Client: A tyrosine sits on a helix amid the site I'm interested in, on a tetratricopeptide repeat protein from Glaesserella parasuis. I have a nanobody design aimed at it.

The target sequence is: QDYHQAVKWYQKAAEQGRAEAQYNLGLMYDNGQGVNQDYHQAAKWYQKAAEQGHAKAQVNLGVMYDKGQGVNQDYHQAVKWYQKAAEQG

The starting nanobody is: QVQLVESGGGLVQSGDSLRLSCTASGRISSIPGMGWYRQAPGKRRELVADILSHGYTNYADSVKGRFTISRDNTKDTVYLQMNSLKPEDTAVYYCNAINSNGGAAYWGKGTQVTVSS

Here is the predicted structure of the unmutated complex.
Amino acid sequence: QDYHQAVKWYQKAAEQGRAEAQYNLGLMYDNGQGVNQDYHQAAKWYQKAAEQGHAKAQVNLGVMYDKGQGVNQDYHQAVKWYQKAAEQG
Amino acid sequence: QVQLVESGGGLVQSGDSLRLSCTASGRISSIPGMGWYRQAPGKRRELVADILSHGYTNYADSVKGRFTISRDNTKDTVYLQMNSLKPEDTAVYYCNAINSNGGAAYWGKGTQVTVSS
Repeated sequence: QDYHQAVKWYQKAAEQGRAEAQYNLGLMYDNGQGVNQDYHQAAKWYQKAAEQGHAKAQVNLGVMYDKGQGVNQDYHQAVKWYQKAAEQG
Repeated sequence: QVQLVESGGGLVQSGDSLRLSCTASGRISSIPGMGWYRQAPGKRRELVADILSHGYTNYADSVKGRFTISRDNTKDTVYLQMNSLKPEDTAVYYCNAINSNGGAAYWGKGTQVTVSS
């Protein structure tokens, strides 16, 4: 139940373009917390946060491409996103 | 939690070779990607080479043909063979490992490579 309320808050902020909310909403879909697990939705939200430079979202998006979760497997995309995250740290 | 320990750095002359090692505290077969980055004084950290758990490799243009990344799962170690070293390769070299659970990647403390002309 706490997760259902968290999803509602993150959804609103994510739709407003807040990168941290997009990352957290991606995590909730990734883990099935407050929503049914949905890798396609997770990848979609991670992508939005990753495009804004969110390093953890870039790592998670890279892993999704590496494993083919919610996106077609693509090792080139995986290393691209891993590299973007690493260059920030 | 994965700890990474680099070794093999040192002072060499232009044209020499060095081999860097990065040993992980856990099984590298379960880590989706590992790689080497370097940072020269006054510059931002840049990719040198990546290797994925299934063997896909990726190299920076500046090192293609001179450097080779490889892995030995039995020793939980990733290597960077650096041939035909140039003064511009001088940097601290950092080992990197992707956190398969998401979040921040793991980094070693770095090993210094210095190439004199």

Consultant: That is the target's Tyr82, numbering each chain sequentially rather than by an antibody scheme. All structures and binding outcomes here are computer predictions, not measurements.

The nanobody's CDR2 lays Leu52, His54 and Tyr56 against target Tyr75. Leu52 and Tyr56 also meet target Val79, while Leu52 and CDR3's Ile98 reach Tyr82. Framework residues Tyr37 and Trp107 rest on target Ala86. Each variant is built on, and compared with, the best design so far.

Client: What's the binding verdict on Tyr56Ser/Asn58Asp?

Consultant: Unfavorable: weaker predicted binding. Both CDR2 residues originally touch target Val79, and Tyr56 also covers Tyr75. The variant has no reliable pose, so its contacts are unknown. Losing a ring and adding charge beside a hydrophobic patch could each hurt. The starting design stays.

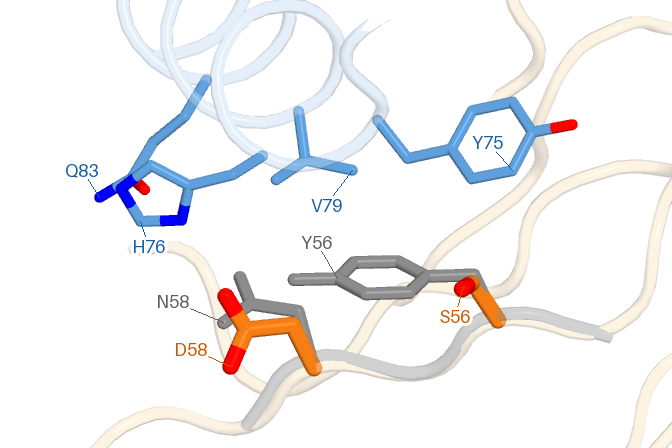
Tyr56Ser/Asn58Asp laid onto the earlier pose near target Tyr75, Val79 and Gln83, with old side chains gray, new ones orange and target residues blue. Here and below, any dashes link polar atoms that lie close in one sampled model; only those that persist from model to model count as bonds in the text.

Client: Does Leu52Ala/Tyr56Trp favor or disfavor binding?

Consultant: It is predicted to disfavor binding. Binder Leu52 spans target Tyr75, Val79 and Tyr82, with Tyr56 alongside. No dependable placement emerges for the variant. Alanine may leave a gap that a bigger neighboring ring cannot fill, and neither substitution is kept.

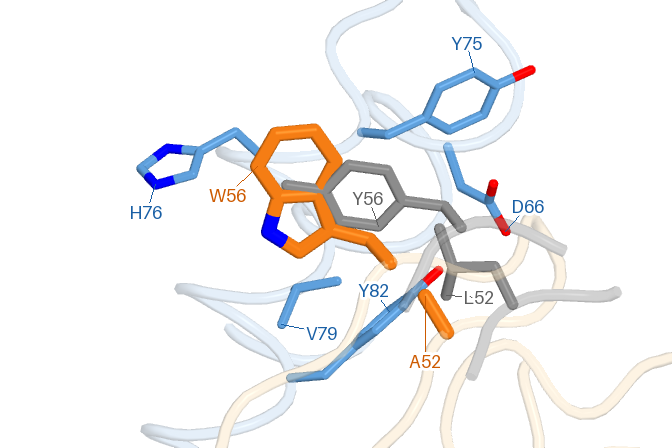
Leu52Ala/Tyr56Trp with target Tyr75, Val79 and Tyr82.

Client: Is Tyr56Ser/Asn99Arg favorable or unfavorable?

Consultant: Unfavorable, as modelled, and again the pose is uncertain. Binder Asn99, in CDR3, only grazes target Val59 and Val63, unpromising company for arginine. Tyr56Ser has now lost with different partners, hinting that the ring matters. We keep the starting design.

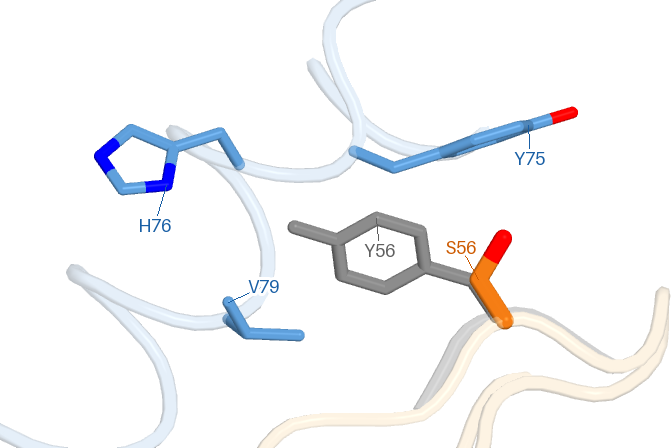
Tyr56Ser laid onto the earlier pose beside target Tyr75, His76 and Val79.

Client: Your verdict on Gly33Tyr/Ile98Phe: a help, a hindrance, or neither?

Consultant: A large predicted help. Binder Gly33, in CDR1, has no lasting contact, whereas tyrosine there lies against target Tyr82. Phe98 retains the isoleucine's contact with Tyr82 and adds target Val59, Ala85 and Ala86. Binder Asp50 gains a hydrogen bond to target Gln83, although Leu47 and Asn58 lose their contacts.

Burying more of this largely hydrophobic face is a plausible explanation, though the credit cannot be divided. This becomes the best design so far.

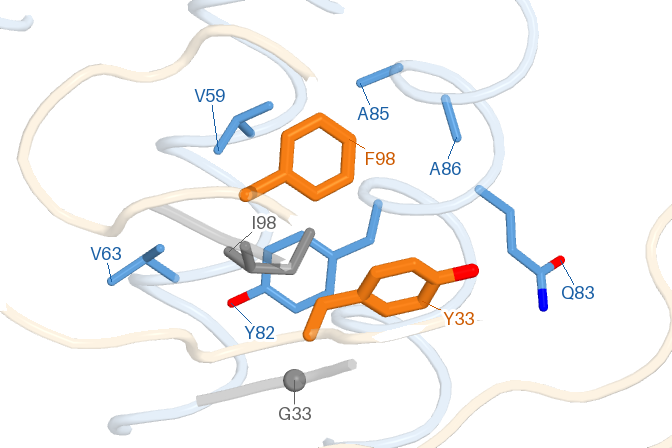
Gly33Tyr/Ile98Phe among target Val59, Tyr82, Gln83, Ala85 and Ala86.

Client: How would you categorize Gly103Ala/Ala104Glu for affinity?

Consultant: Affinity-enhancing, in the prediction. In CDR3, Gly103 only brushes target Lys56 and Val59, while alanine settles against both. Ala104 has no regular partner, but glutamate forms a salt bridge with that lysine. A snug methyl group and a complementary charge apparently outweigh binder Trp107 leaving target Gly89. Both substitutions carry forward.

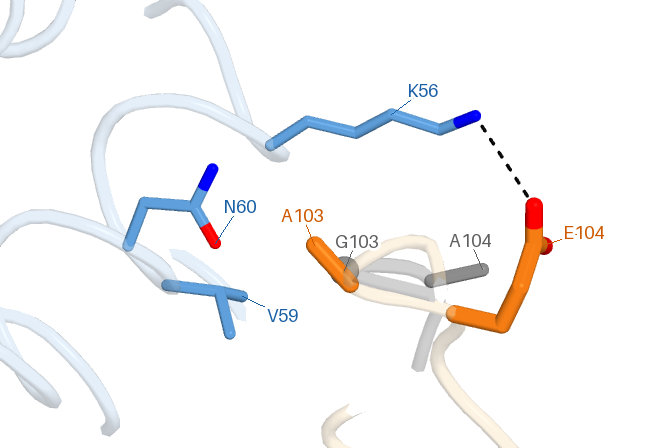
Gly103Ala/Ala104Glu beside target Lys56, Val59 and Asn60.

Client: Should Pro32Val/Ala103Ile be considered a gain-of-binding variant?

Consultant: No, it is expected to lose binding. Binder Pro32, in CDR1, touches target Val63 and Tyr82, and valine keeps only Tyr82. Ile103 stays on target Lys56 but misses Val59, and binder Glu104 loses its salt bridge. The branched side chain may displace the loop, though the proline's loss could also matter. Neither is retained.

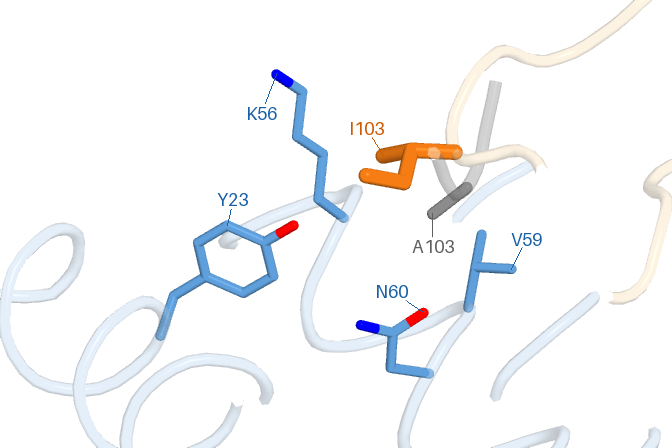
Ala103Ile with target Lys56, Val59 and Asn60.

Client: What's the verdict on Leu52Tyr/Tyr56Ser?

Consultant: Unfavorable: much weaker predicted binding. Both binder residues that cover target Tyr75 and Val79 change, and the variant cannot be placed with confidence. Tyrosine may fit the leucine's space poorly, but the already suspect serine prevents a separate judgment. The pair is dropped.

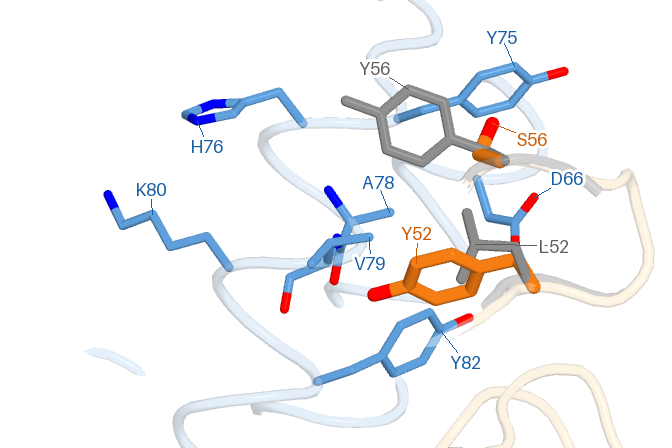
Leu52Tyr/Tyr56Ser laid onto the earlier pose near target Tyr75, Val79 and Tyr82.

Client: Does Tyr33Ile/Asn96Ile favor binding or disfavor it?

Consultant: It strongly disfavors binding in the model. Ile33 still meets target Tyr82, and Ile96, in CDR3, makes firmer contact with target Ala86 than the asparagine does. Binder Asn58 even regains target Val79. The contacts don't explain this loss, and the best design so far stands.

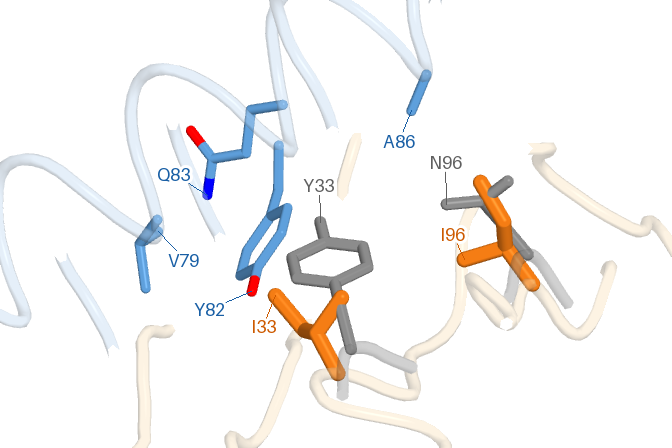
Tyr33Ile/Asn96Ile near target Tyr82, Gln83 and Ala86.

Client: Would you call Leu52Ala/Ala103Pro favorable or unfavorable?

Consultant: Very unfavorable, by prediction, with no trustworthy pose. Alanine removes most of the binder side chain bridging target Tyr75, Val79 and Tyr82. Proline restricts the CDR3 backbone where Ala103 meets target Lys56 and Val59. Either could be responsible, and both are set aside.

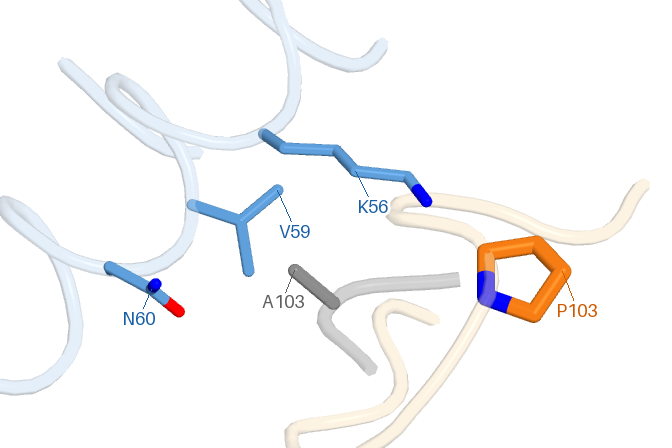
Ala103Pro laid onto the earlier pose beside target Lys56, Val59 and Asn60.

Client: Is Tyr33Lys/Gly102His a help, a hindrance, or neither?

Consultant: A major predicted hindrance. Lys33 still touches target Tyr82, and His102, like the CDR3 glycine, only skims target Lys56. However, binder Asp50 loses its hydrogen bond to target Gln83, and Glu104 loses its salt bridge. Some peripheral contacts return, suggesting a shifted fit that pays too little for those polar losses. We keep neither.

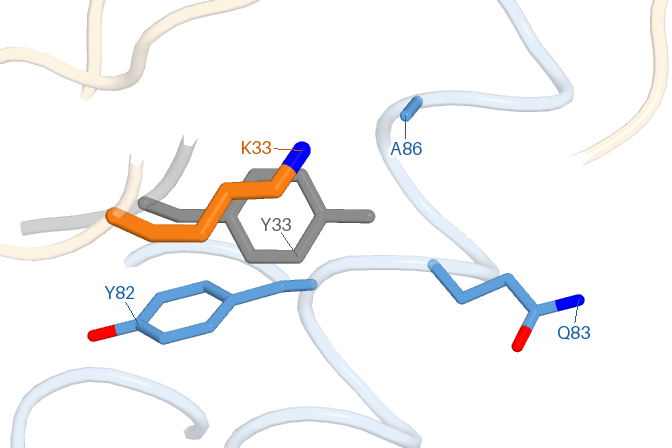
Tyr33Lys with target Tyr82, Gln83 and Ala86.

Client: Which affinity category does Phe98Ile/Gly102Val fall into?

Consultant: Affinity-enhancing, as computed. Restoring Ile98 keeps target Val59 and Tyr82 but gives up Ala85 and Ala86, while Val102 remains at the fringe of target Lys56. Binder Trp107 now hydrogen-bonds to the backbone of target Ala86 and rests on Gly89. Binder Tyr37 leaves Ala86, and Arg45 loses its hydrogen bond to Gly89.

The smaller residue may let the framework settle differently, or valine may steady the loop. Either way, the phenylalanine is dispensable here, and this becomes the best design so far.

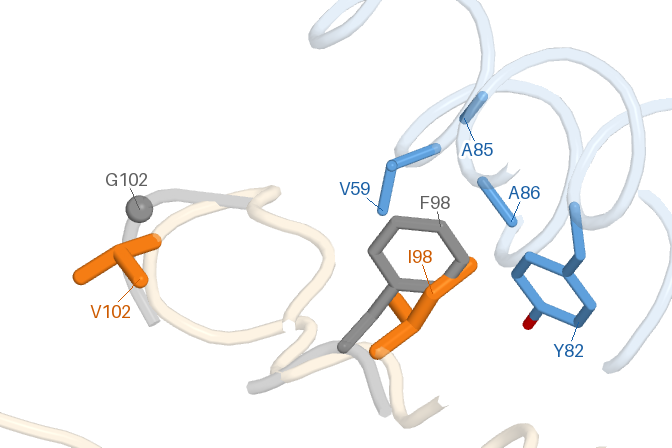
Phe98Ile/Gly102Val with target Val59, Tyr82, Ala85 and Ala86.

Client: Is Pro32Ile/Ile98Trp a gain-of-binding variant?

Consultant: No, it is predicted to lose a great deal of binding. Ile32 preserves the proline's contact with target Tyr82. Trp98 keeps target Val59 and reaches Ala85 and Ala86, but abandons Tyr82. The binder also loses Glu104's salt bridge, Trp107's hydrogen bond and a contact Tyr33 has by now made with target Gln83. Tryptophan may be too bulky here, and the pair is discarded.

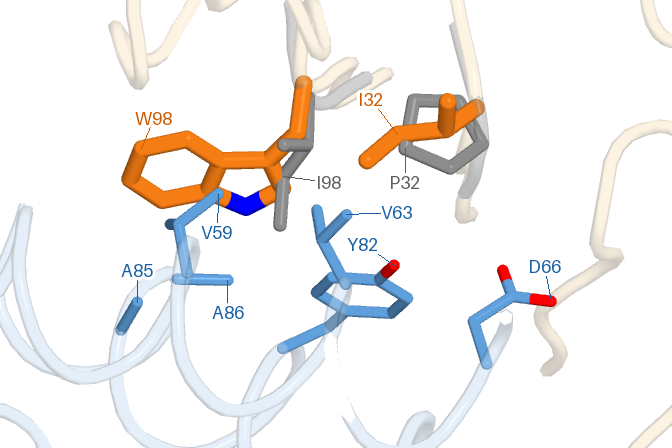
Pro32Ile/Ile98Trp among target Val59, Tyr82, Ala85 and Ala86.

Client: And the binding verdict on Tyr33Arg/Ser100Ala?

Consultant: Unfavorable: binding is modelled as weaker. Arg33 meets target Tyr82 and Gln83 as the tyrosine does, and CDR3's position 100 stays marginal to target Val59, Asn60 and Val63. Binder Tyr37 gains a hydrogen bond to target Glu87, while Trp107 slips off Gly89. The contacts offer no clear cause, though a flexible chain may replace a ring imperfectly. Neither substitution stays.

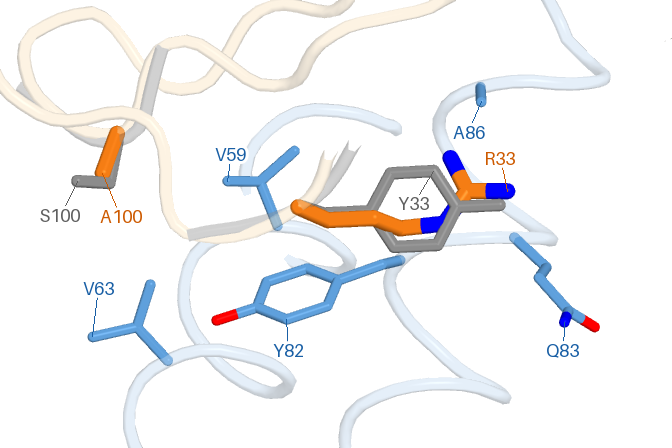
Tyr33Arg/Ser100Ala near target Val59, Val63, Tyr82 and Gln83.

Client: Does Tyr56Ala/Ile98Val favor or disfavor binding?

Consultant: The prediction is that it disfavors binding. Val98 retains the isoleucine's partners, target Val59 and Tyr82, but Ala56 no longer holds target Tyr75 or Val79. The missing ring is the likelier cause, although valine also offers less surface. The best design so far is unchanged.

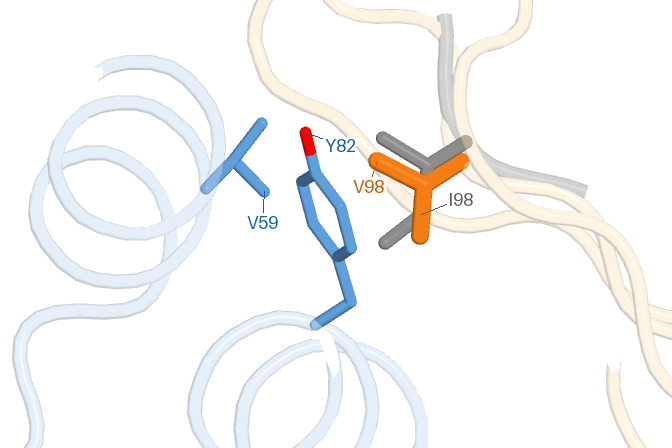
Ile98Val with target Val59 and Tyr82.

Client: Is Tyr33Gln/Leu52Val favorable or unfavorable?

Consultant: Strongly unfavorable, as modelled. Gln33 keeps target Tyr82 but loses Gln83. The shorter Val52 reaches only target Tyr75, leaving Val79 and Tyr82. Binder His54 gains a hydrogen bond to Tyr75, which seems poor compensation for thinner packing at the center. This pair is not adopted.

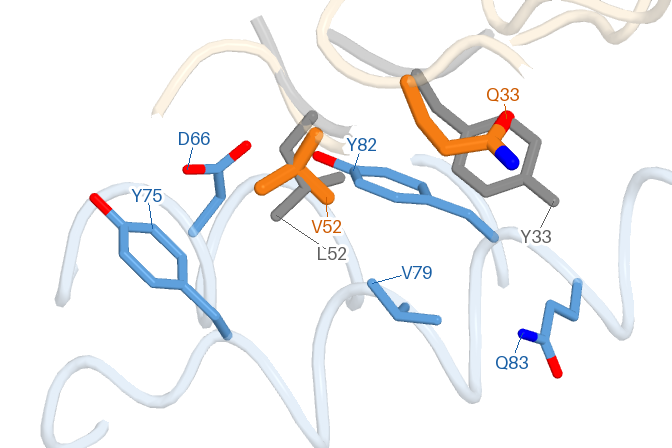
Tyr33Gln/Leu52Val among target Tyr75, Val79, Tyr82 and Gln83.

Client: Your verdict on Tyr56Lys/Ala105Tyr: help, hindrance, or neither?

Consultant: A large hindrance, by prediction. The binder's new lysine keeps target Tyr75 but trades Val79 for His76. In CDR3, Ala105 lightly touches target Ala85 and Ala86, whereas tyrosine lies on Ala85 and Gly89 and hydrogen-bonds to the latter's backbone. Binder Arg45 also bonds to Gly89, but Trp107 loses its bond to Ala86. Gains at the edge apparently cannot offset these losses, so neither is kept.

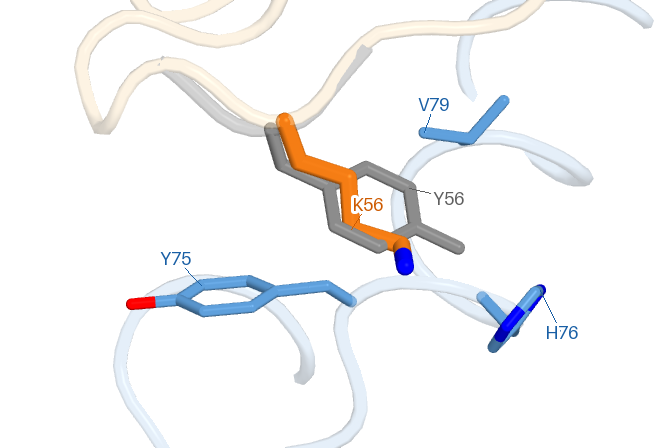
Tyr56Lys beside target Tyr75, His76 and Val79.

Client: Which design comes out best overall?

Consultant: The one carrying Gly33Tyr/Gly102Val/Gly103Ala/Ala104Glu, with position 98 back at isoleucine. It is predicted to bind far better than the start, with a confidently modelled interface.

Its sequence is: QVQLVESGGGLVQSGDSLRLSCTASGRISSIPYMGWYRQAPGKRRELVADILSHGYTNYADSVKGRFTISRDNTKDTVYLQMNSLKPEDTAVYYCNAINSNVAEAYWGKGTQVTVSS

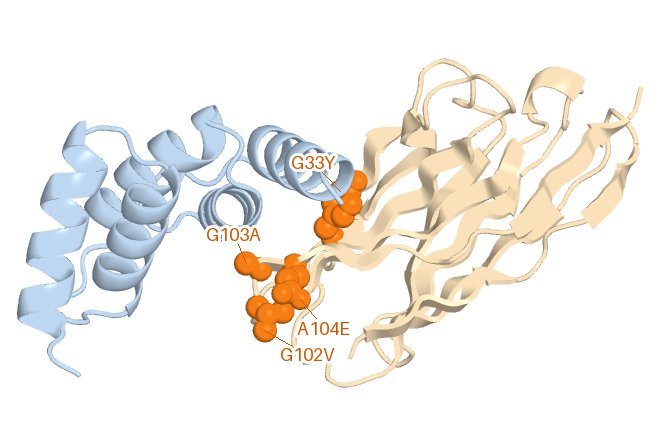
The final complex, with the target pale blue, the binder pale orange and side chains that differ from the start as orange spheres.

Client: So what does this target want from a binder?

Consultant: The predictions favor close packing around target Tyr82, supplied by binder Pro32, Tyr33, Leu52 and Ile98. They prefer an aromatic ring at 33 and a medium aliphatic side chain at 98. Target Tyr75 and Val79 suit leucine at binder position 52 and tyrosine at 56. Near target Lys56 and Val59, the favored pairing is a small residue at 103 and an acid at 104.

Hydrogen bonds complete the modelled interface: binder Asp50 to target Gln83, His54 to Asp66, and Trp107 to the backbone of Ala86.

The predictions argue against replacing binder Pro32, Tyr33, Leu52 or Tyr56, putting tryptophan at 98, or using isoleucine or proline at 103. Because substitutions come in pairs, each preference is an inference. Extra contacts at the rim are not favored when they cost the central packing or the salt bridge.